# Mutations in a minibinder against a single-stranded DNA-binding protein

The target is the single-stranded DNA-binding protein of Alloscardovia omnicolens.

Target sequence: MFQAQIMGTVGAPAETKTFNNGNMLTRVSVAISQGYYSKDQKKWVDSTPATVWVSVQTYKDRPAYVMSTLNKGDNVLVTGMFEVYDYQDKNGQPRTGYRMTVDNIAIVPKKPKNNQPGTPQFSSGYNNPPQYTPSVPQGAVDDPWSVGDEVTF

Starting binder sequence: NEAEKQERLEMEAHNDAELIREAVRQNGGKMSKKAAYALVSDFARSLAEQLDADRGEVLEMLLNILQ

Folding the sequences together gives this model.
Amino acid sequence: MFQAQIMGTVGAPAETKTFNNGNMLTRVSVAISQGYYSKDQKKWVDSTPATVWVSVQTYKDRPAYVMSTLNKGDNVLVTGMFEVYDYQDKNGQPRTGYRMTVDNIAIVPKKPKNNQPGTPQFSSGYNNPPQYTPSVPQGAVDDPWSVGDEVTF
Amino acid sequence: NEAEKQERLEMEAHNDAELIREAVRQNGGKMSKKAAYALVSDFARSLAEQLDADRGEVLEMLLNILQ
């Protein structure tokens, strides 16, 4: 068992899936920037690779609630079980993937971007009605997998 | 770039395939082919949306991994 702590940036909103047995899976992808701040150069110096993606997932209610509040670009601190897995890409080349099962997750505040802290920000707001009319989904696709047999993974 | 997007997509697809296998195991170890295809299709939709990828390509990818 490999327990770890990572800090990174959310790539997209989390997705939650509910299975027939009532289990709920929540997952999100987290980008980790690798590098260090060089005091000599007074700038960030990327490592190779500069970005590592980690698949972050949970079946637990409390981490799932926190994850459900995330937006793209949010910073998070994640603790939990870290796994390294091998796979082959479409060309048969060996690759390494990373996933984490969450024990704890917290949102990390971002630094303000304004040049002058305290400057009010205003946005024009007007009521914009929904841009889409309800429509019937089209294109039910025939399942090429025949019915009748069960599969076991 | 497109190469990095494709590499990320393949990584996430392999993790999703393991999540699918675990879901079948936790559902009593059995699932009809029709129900399994529906589960894989929903993962493909979700992953394609997250990575702004073609749903049909992601579905084919997941099905190939799960063979």

All structures and outcomes here are computed predictions, and none has been checked by experiment.

Design 1. With the starting binder as the baseline, what do R8H, E18V and E22D in helix 1 do? Result: computed binding goes up. H8 keeps the arginine's packing against target W53 and adds a hydrogen bond to target S29. V18, like E18, only grazes target R99, while D22 gives up a faint contact with target Y59. Binder Q50 also gains a hydrogen bond to the backbone of target P13. The histidine may help, but its share is not isolated. This design becomes the baseline.

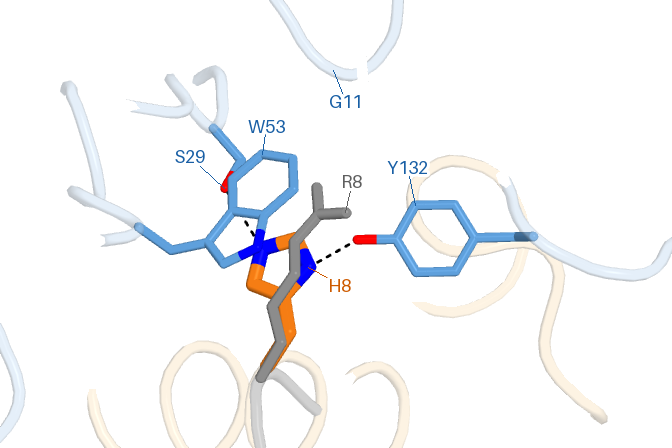
R8H near target S29 and W53, with the old side chain gray, the new one orange and target residues blue. Only one of the repeated predictions is pictured each time, with dashes for its possible hydrogen bonds; the text goes by what most predictions agree on, which may be fewer bonds.

Design 2. How does N15L in helix 1 compare with the baseline? Result: predicted affinity is much lower. N15 lies against target S55 and R99 and hydrogen-bonds to Q57 and R99. Leucine, similar in size but nonpolar, rests on target Y85 instead, and the binder shifts. The amide's hydrogen bonds probably help hold helix 1 in place. N15 stays.

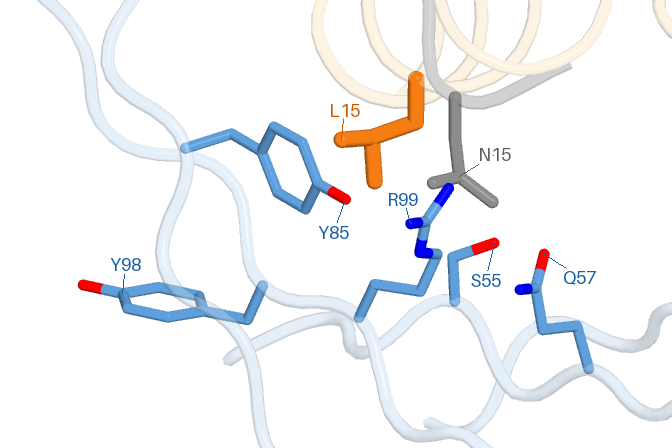
N15L with target S55, Q57, Y85 and R99.

Design 3. What follows from H8R together with A36F in helix 2 and D52G in a loop? Result: the combination is predicted to destabilize the complex greatly. R8 still meets target W53 but loses the bond to S29. The bulky F36 contacts target V151 and F153 in place of W145, and G52 loses a marginal contact with target Y132. Any of these could contribute, and none is kept.

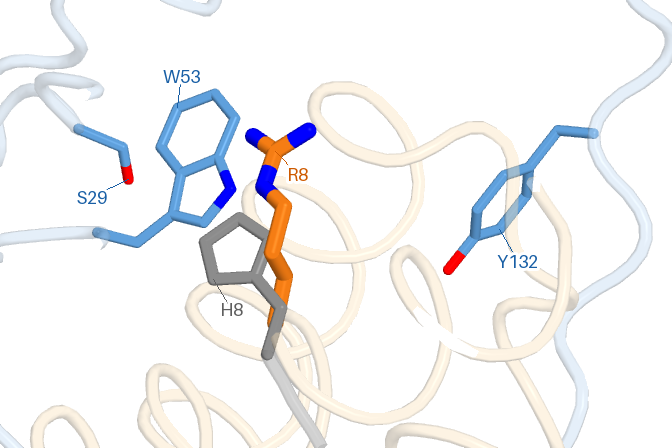
H8R with target S29 and W53.

Design 4. What happens with Q6T and N15F in helix 1, plus L63Y in helix 3? Result: computed binding goes down sharply. F15 spreads over target S55, Y85, G97, Y98 and R99, but lacks the asparagine's hydrogen bonds. T6 no longer brushes target K90, and Y63 keeps target W145 while losing P144. As with leucine, packing at position 15 seems a poor substitute for polar bonds, though the other mutations may share the blame. The baseline stands.

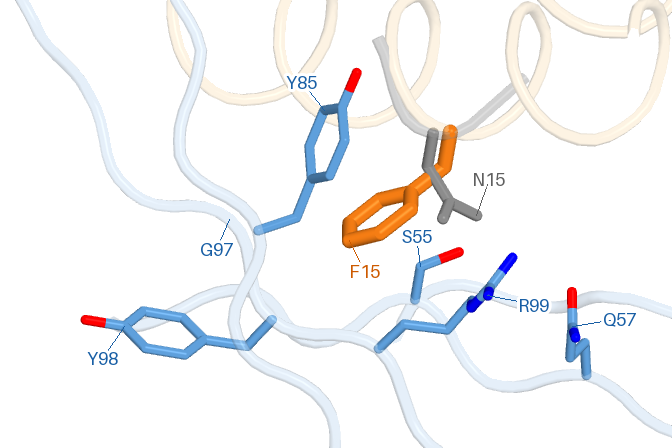
N15F with target S55, Q57, Y85, G97, Y98 and R99.

Design 5. How does L47M in helix 2 fare? Result: it is computed to be unfavorable. Both side chains make only glancing contact with target R27, and binder Q50 stops packing against target E15. These small differences do not clearly explain the loss. L47 is retained.

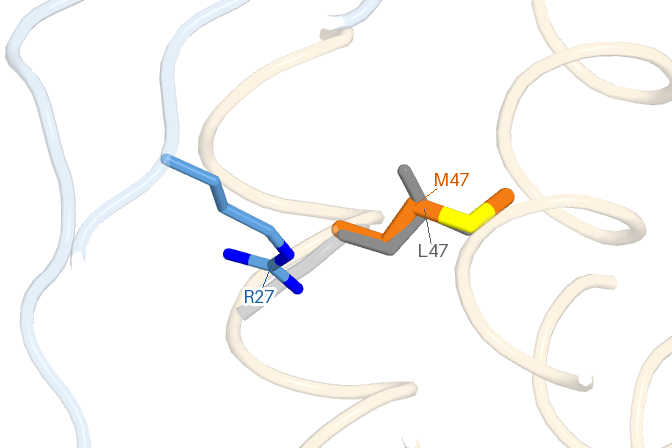
L47M beside target R27.

Design 6. What is the effect of H8M with A36M and S46Q in helix 2? Result: predicted affinity is far lower. M8 lies against target G11, S29 and W53 without the histidine's hydrogen bond. M36 loses target W145, and Q46 loses the serine's bond to target R27. The binder moves, separating its M11 from target Y85, Y87 and G97. The lost polar anchors may allow this drift. All three mutations are dropped.

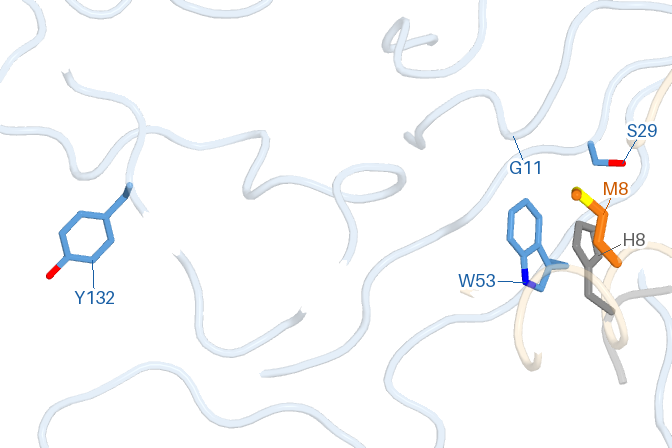
H8M with target G11, S29 and W53.

Design 7. What does E12A in helix 1 do alongside V40L and F43H in helix 2? Result: the set is computed to be highly unfavorable, and no reliable binding arrangement emerges. In the baseline, E12 hydrogen-bonds to target S29 and S55, V40 skims target W145, and F43 rests on target K17, F19 and L25. A smaller, polar histidine might suit that largely nonpolar patch poorly, but the causes cannot be separated here. The baseline is unchanged.

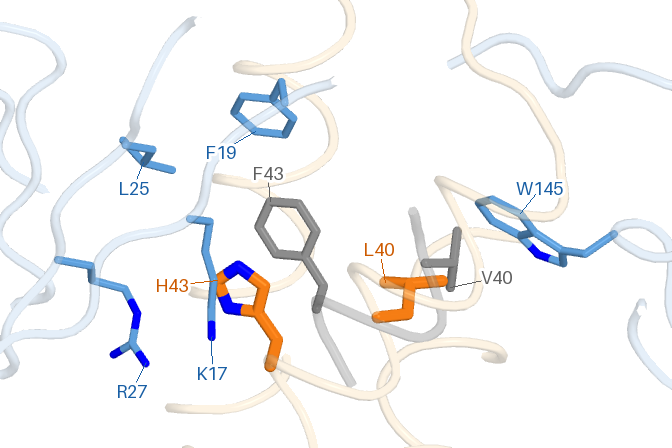
F43H and V40L with target K17, F19, L25 and W145.

Design 8. What about E12A alone? Result: it is predicted to stabilize the complex. Alanine gives up the hydrogen bonds to target S29 and S55 and only grazes S55. Meanwhile, binder D16 gains packing against target R27, and binder S46 hydrogen-bonds to target E15. Perhaps the glutamate's bonds did not repay the cost of taking its charge out of water. The loss in design 7 therefore points to V40L, F43H or their interplay with E12A. This is the new baseline.

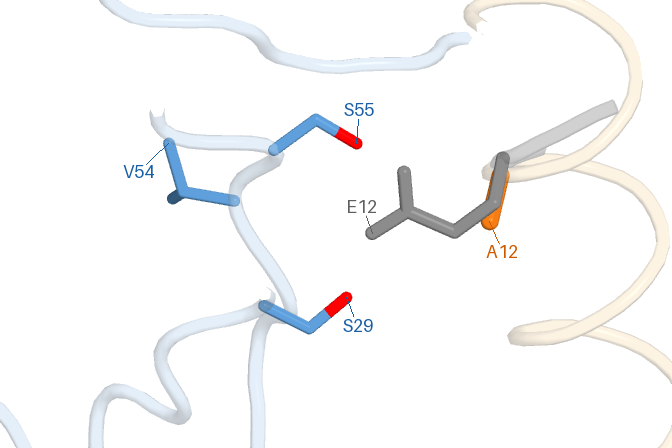
E12A with target S29, V54 and S55.

Design 9. How does the complex respond to Q50V in helix 2? Result: computed binding drops steeply, leaving the binder's placement uncertain. Q50 rests on target A12 and hydrogen-bonds to the backbone of P13 and to both the backbone and side chain of R27. Valine has neither the reach nor the amide for these bonds, which likely accounts for the loss. Q50 remains.

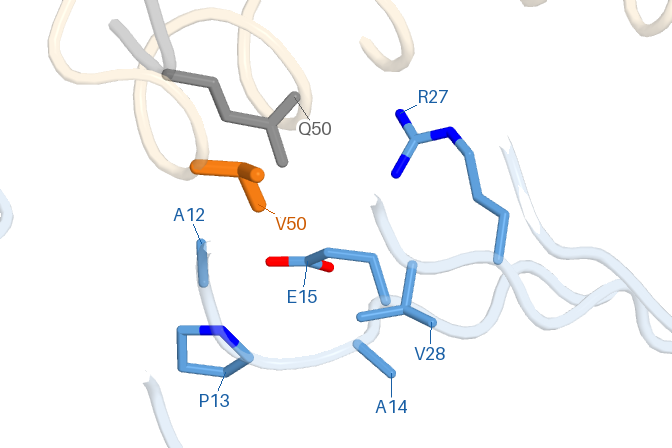
Q50V with target A12, P13 and R27.

Design 10. What comes of Q6D and A12L in helix 1 with L39M in helix 2? Result: predicted affinity is much lower. D6 still skims target K90, M39 still meets target F19, and L12 now presses against target S29. Binder S46 loses its bond to target E15, and binder Q50 its bond to the R27 backbone. Crowding at position 12 would fit alanine's advantage over glutamate, but is not tested separately. None is adopted.

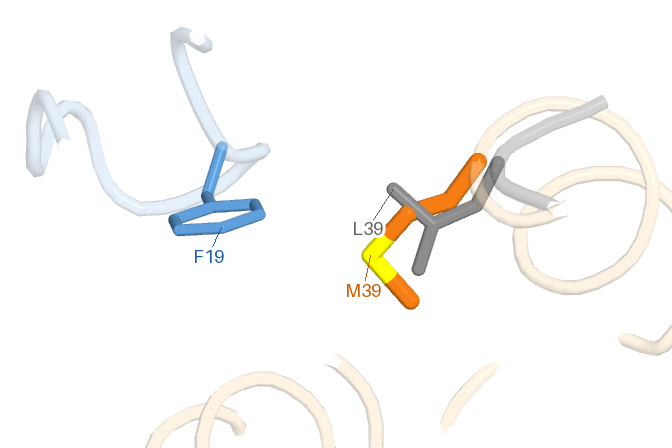
L39M beside target F19.

Design 11. What do M11V, S46E and L63V, one in each helix, do together? Result: they are predicted to destabilize the complex severely, with no dependable model of the bound state. Baseline M11 reaches target W53, Y87 and G97, and L63 touches target W145, so shorter valines could leave gaps. S46 hydrogen-bonds to target E15 and R27, where a glutamate might be repelled by E15. The baseline holds.

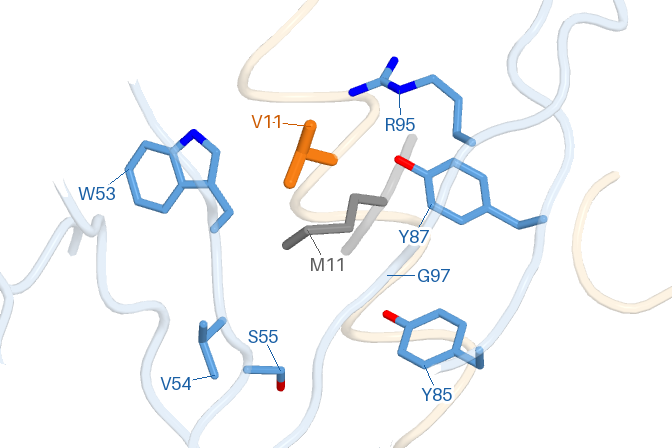
M11V with target W53, Y85, Y87 and G97.

Design 12. How does H8F fare with L39I and L47F in helix 2? Result: computed binding goes down a long way, and the binder cannot be placed with confidence. Phenylalanine cannot reproduce the H8 hydrogen bond to target S29. Isoleucine changes the shape presented to target F19, and F47 adds bulk near target R27. Which matters most is unresolved, and the set is discarded.

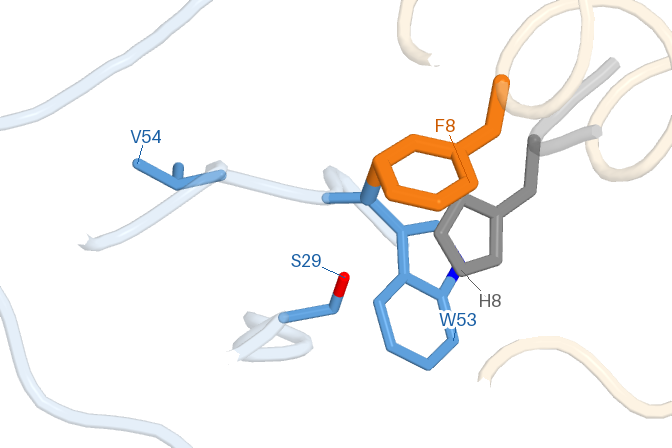
H8F with target S29, W53 and V54.

Design 13. What happens when L39M and S46N are joined by L66R in helix 3? Result: this is computed to be strongly unfavorable, and the bound arrangement is unclear. Baseline L39 contacts target F19, S46 bridges target E15 and R27, and L66 lies against target W145 and F153. Asparagine may not fit the serine's site, and arginine would bring charge to a hydrophobic contact. Nothing is carried forward.

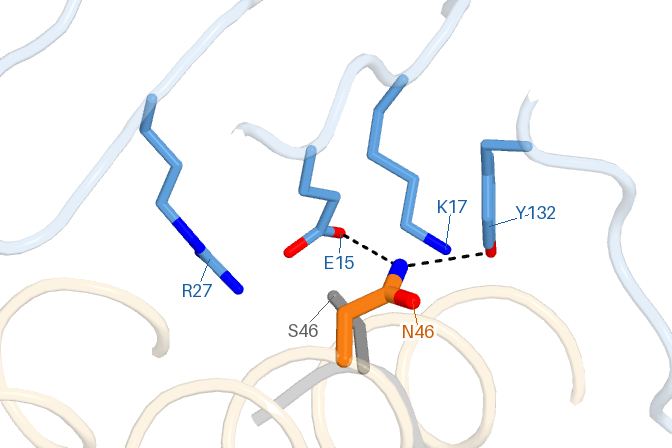
S46N with target E15, K17 and R27.

Design 14. What does E10A in helix 1 do? Result: predicted affinity is far lower. E10 packs against target D89 and K90, despite sharing the charge of D89. Alanine removes that potential repulsion but also the packing, and only brushes target Y87. Binder S46 loses its bond to target E15 too. The glutamate's reach, and perhaps its attraction to K90, seem to outweigh the repulsion. E10 stays.

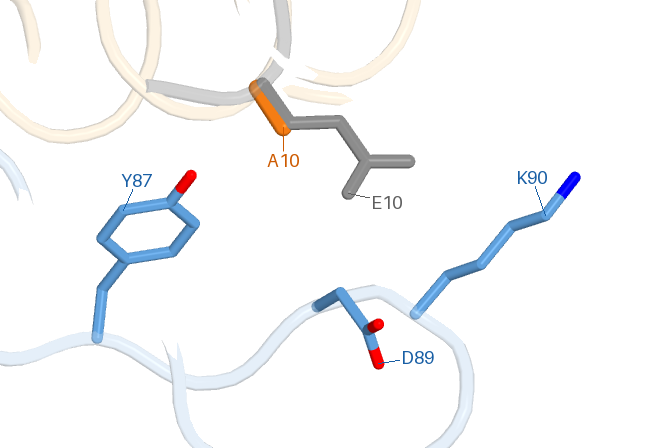
E10A with target Y87, D89 and K90.

Design 15. What follows from E7W and H14L in helix 1 with Y37V in helix 2? Result: computed binding falls heavily, and no trustworthy structure results. Baseline H14 rests on target Y87 and hydrogen-bonds to the Q88 backbone, a bond leucine cannot make. W7 adds bulk where glutamate only skims Y87, and V37 removes the ring that lies on target P144. Their separate effects are unknown, and the baseline is kept.

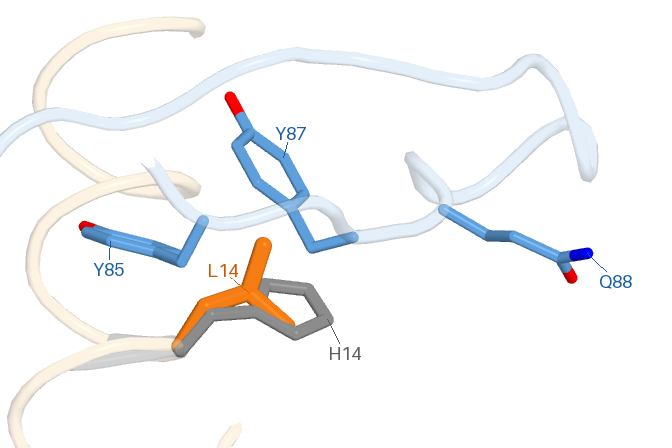
H14L laid onto the earlier design's pose, with target Y85, Y87 and Q88.

Design 16. How do H8R and E10D in helix 1 combine with A35E in helix 2? Result: they are predicted to destabilize the complex substantially. R8 again lacks the bond to target S29. The shorter D10 stays near the like-charged target D89 but loses K90, while E35 makes only a faint contact with target N20. The binder shifts, and its D42 loses a backbone hydrogen bond to target K17. The outcome fits a preference for H8 and E10 without isolating either. Both remain.

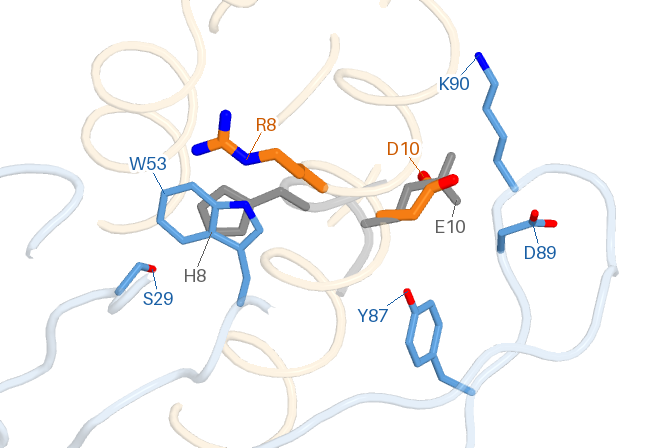
E10D and H8R with target S29, W53, D89 and K90.

Design 17. What is the effect of N15Q in helix 1? Result: it is computed to be very unfavorable, with no credible placement of the binder. Glutamine keeps the amide but extends it by one carbon. Together with the leucine and phenylalanine variants, this suggests that bonding to target Q57 and R99 needs both asparagine's chemistry and its length. N15 is kept.

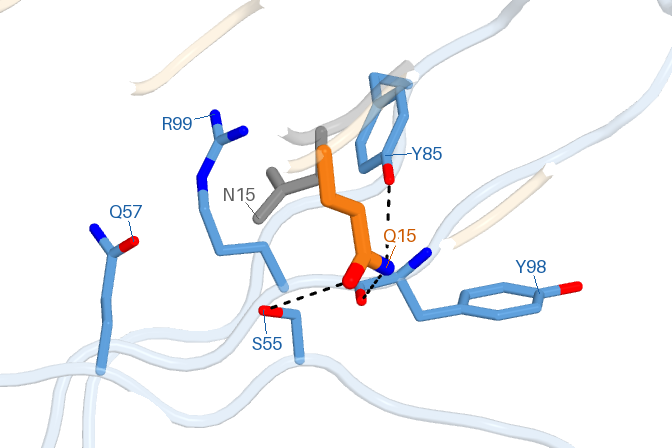
N15Q with target S55, Q57 and R99.

The best overall is design 8, carrying R8H, E12A, E18V and E22D. Its predicted affinity is much higher than the starting binder's, and its interface is modelled with confidence.

Final binder sequence: NEAEKQEHLEMAAHNDAVLIRDAVRQNGGKMSKKAAYALVSDFARSLAEQLDADRGEVLEMLLNILQ

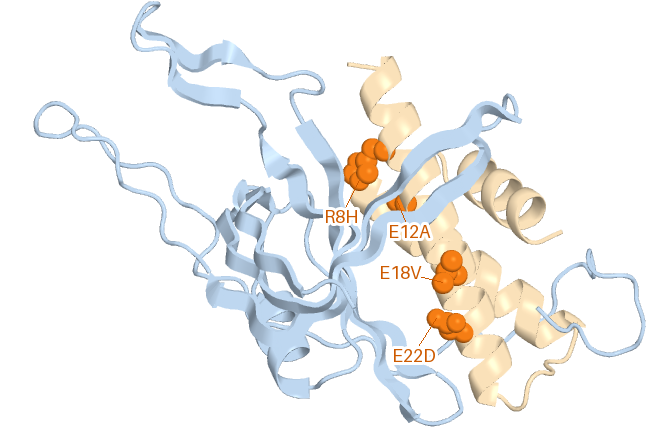
The final complex, with the target pale blue, the binder pale orange and side chains that differ from the start as orange spheres.

What does this target want from a binder? The predictions most clearly favor asparagine at binder position 15 for target Q57 and R99, glutamine at 50 for target P13 and R27, glutamate at 10 beside target K90, and a small alanine at 12. Leucine is also preferred to methionine at 47.

Evidence from combined mutations is less direct. It favors hydrogen-bonding histidines at binder positions 8 and 14 and a compact serine at 46. It also supports hydrophobic side chains on the target's aromatic patches: binder M11 against W53 and Y87, L39 and F43 against F19, and L63 and L66 against W145. Binder D16, D42 and K33 form modelled salt bridges to target R27, K17 and D143, respectively, but are never varied.

The predictions argue against replacing well-placed amides with hydrophobic groups, changing their reach, or removing a charge merely because a like charge is nearby. They also caution against keeping a residue for its hydrogen bonds alone, since computed binding goes up when binder E12 gives way to alanine.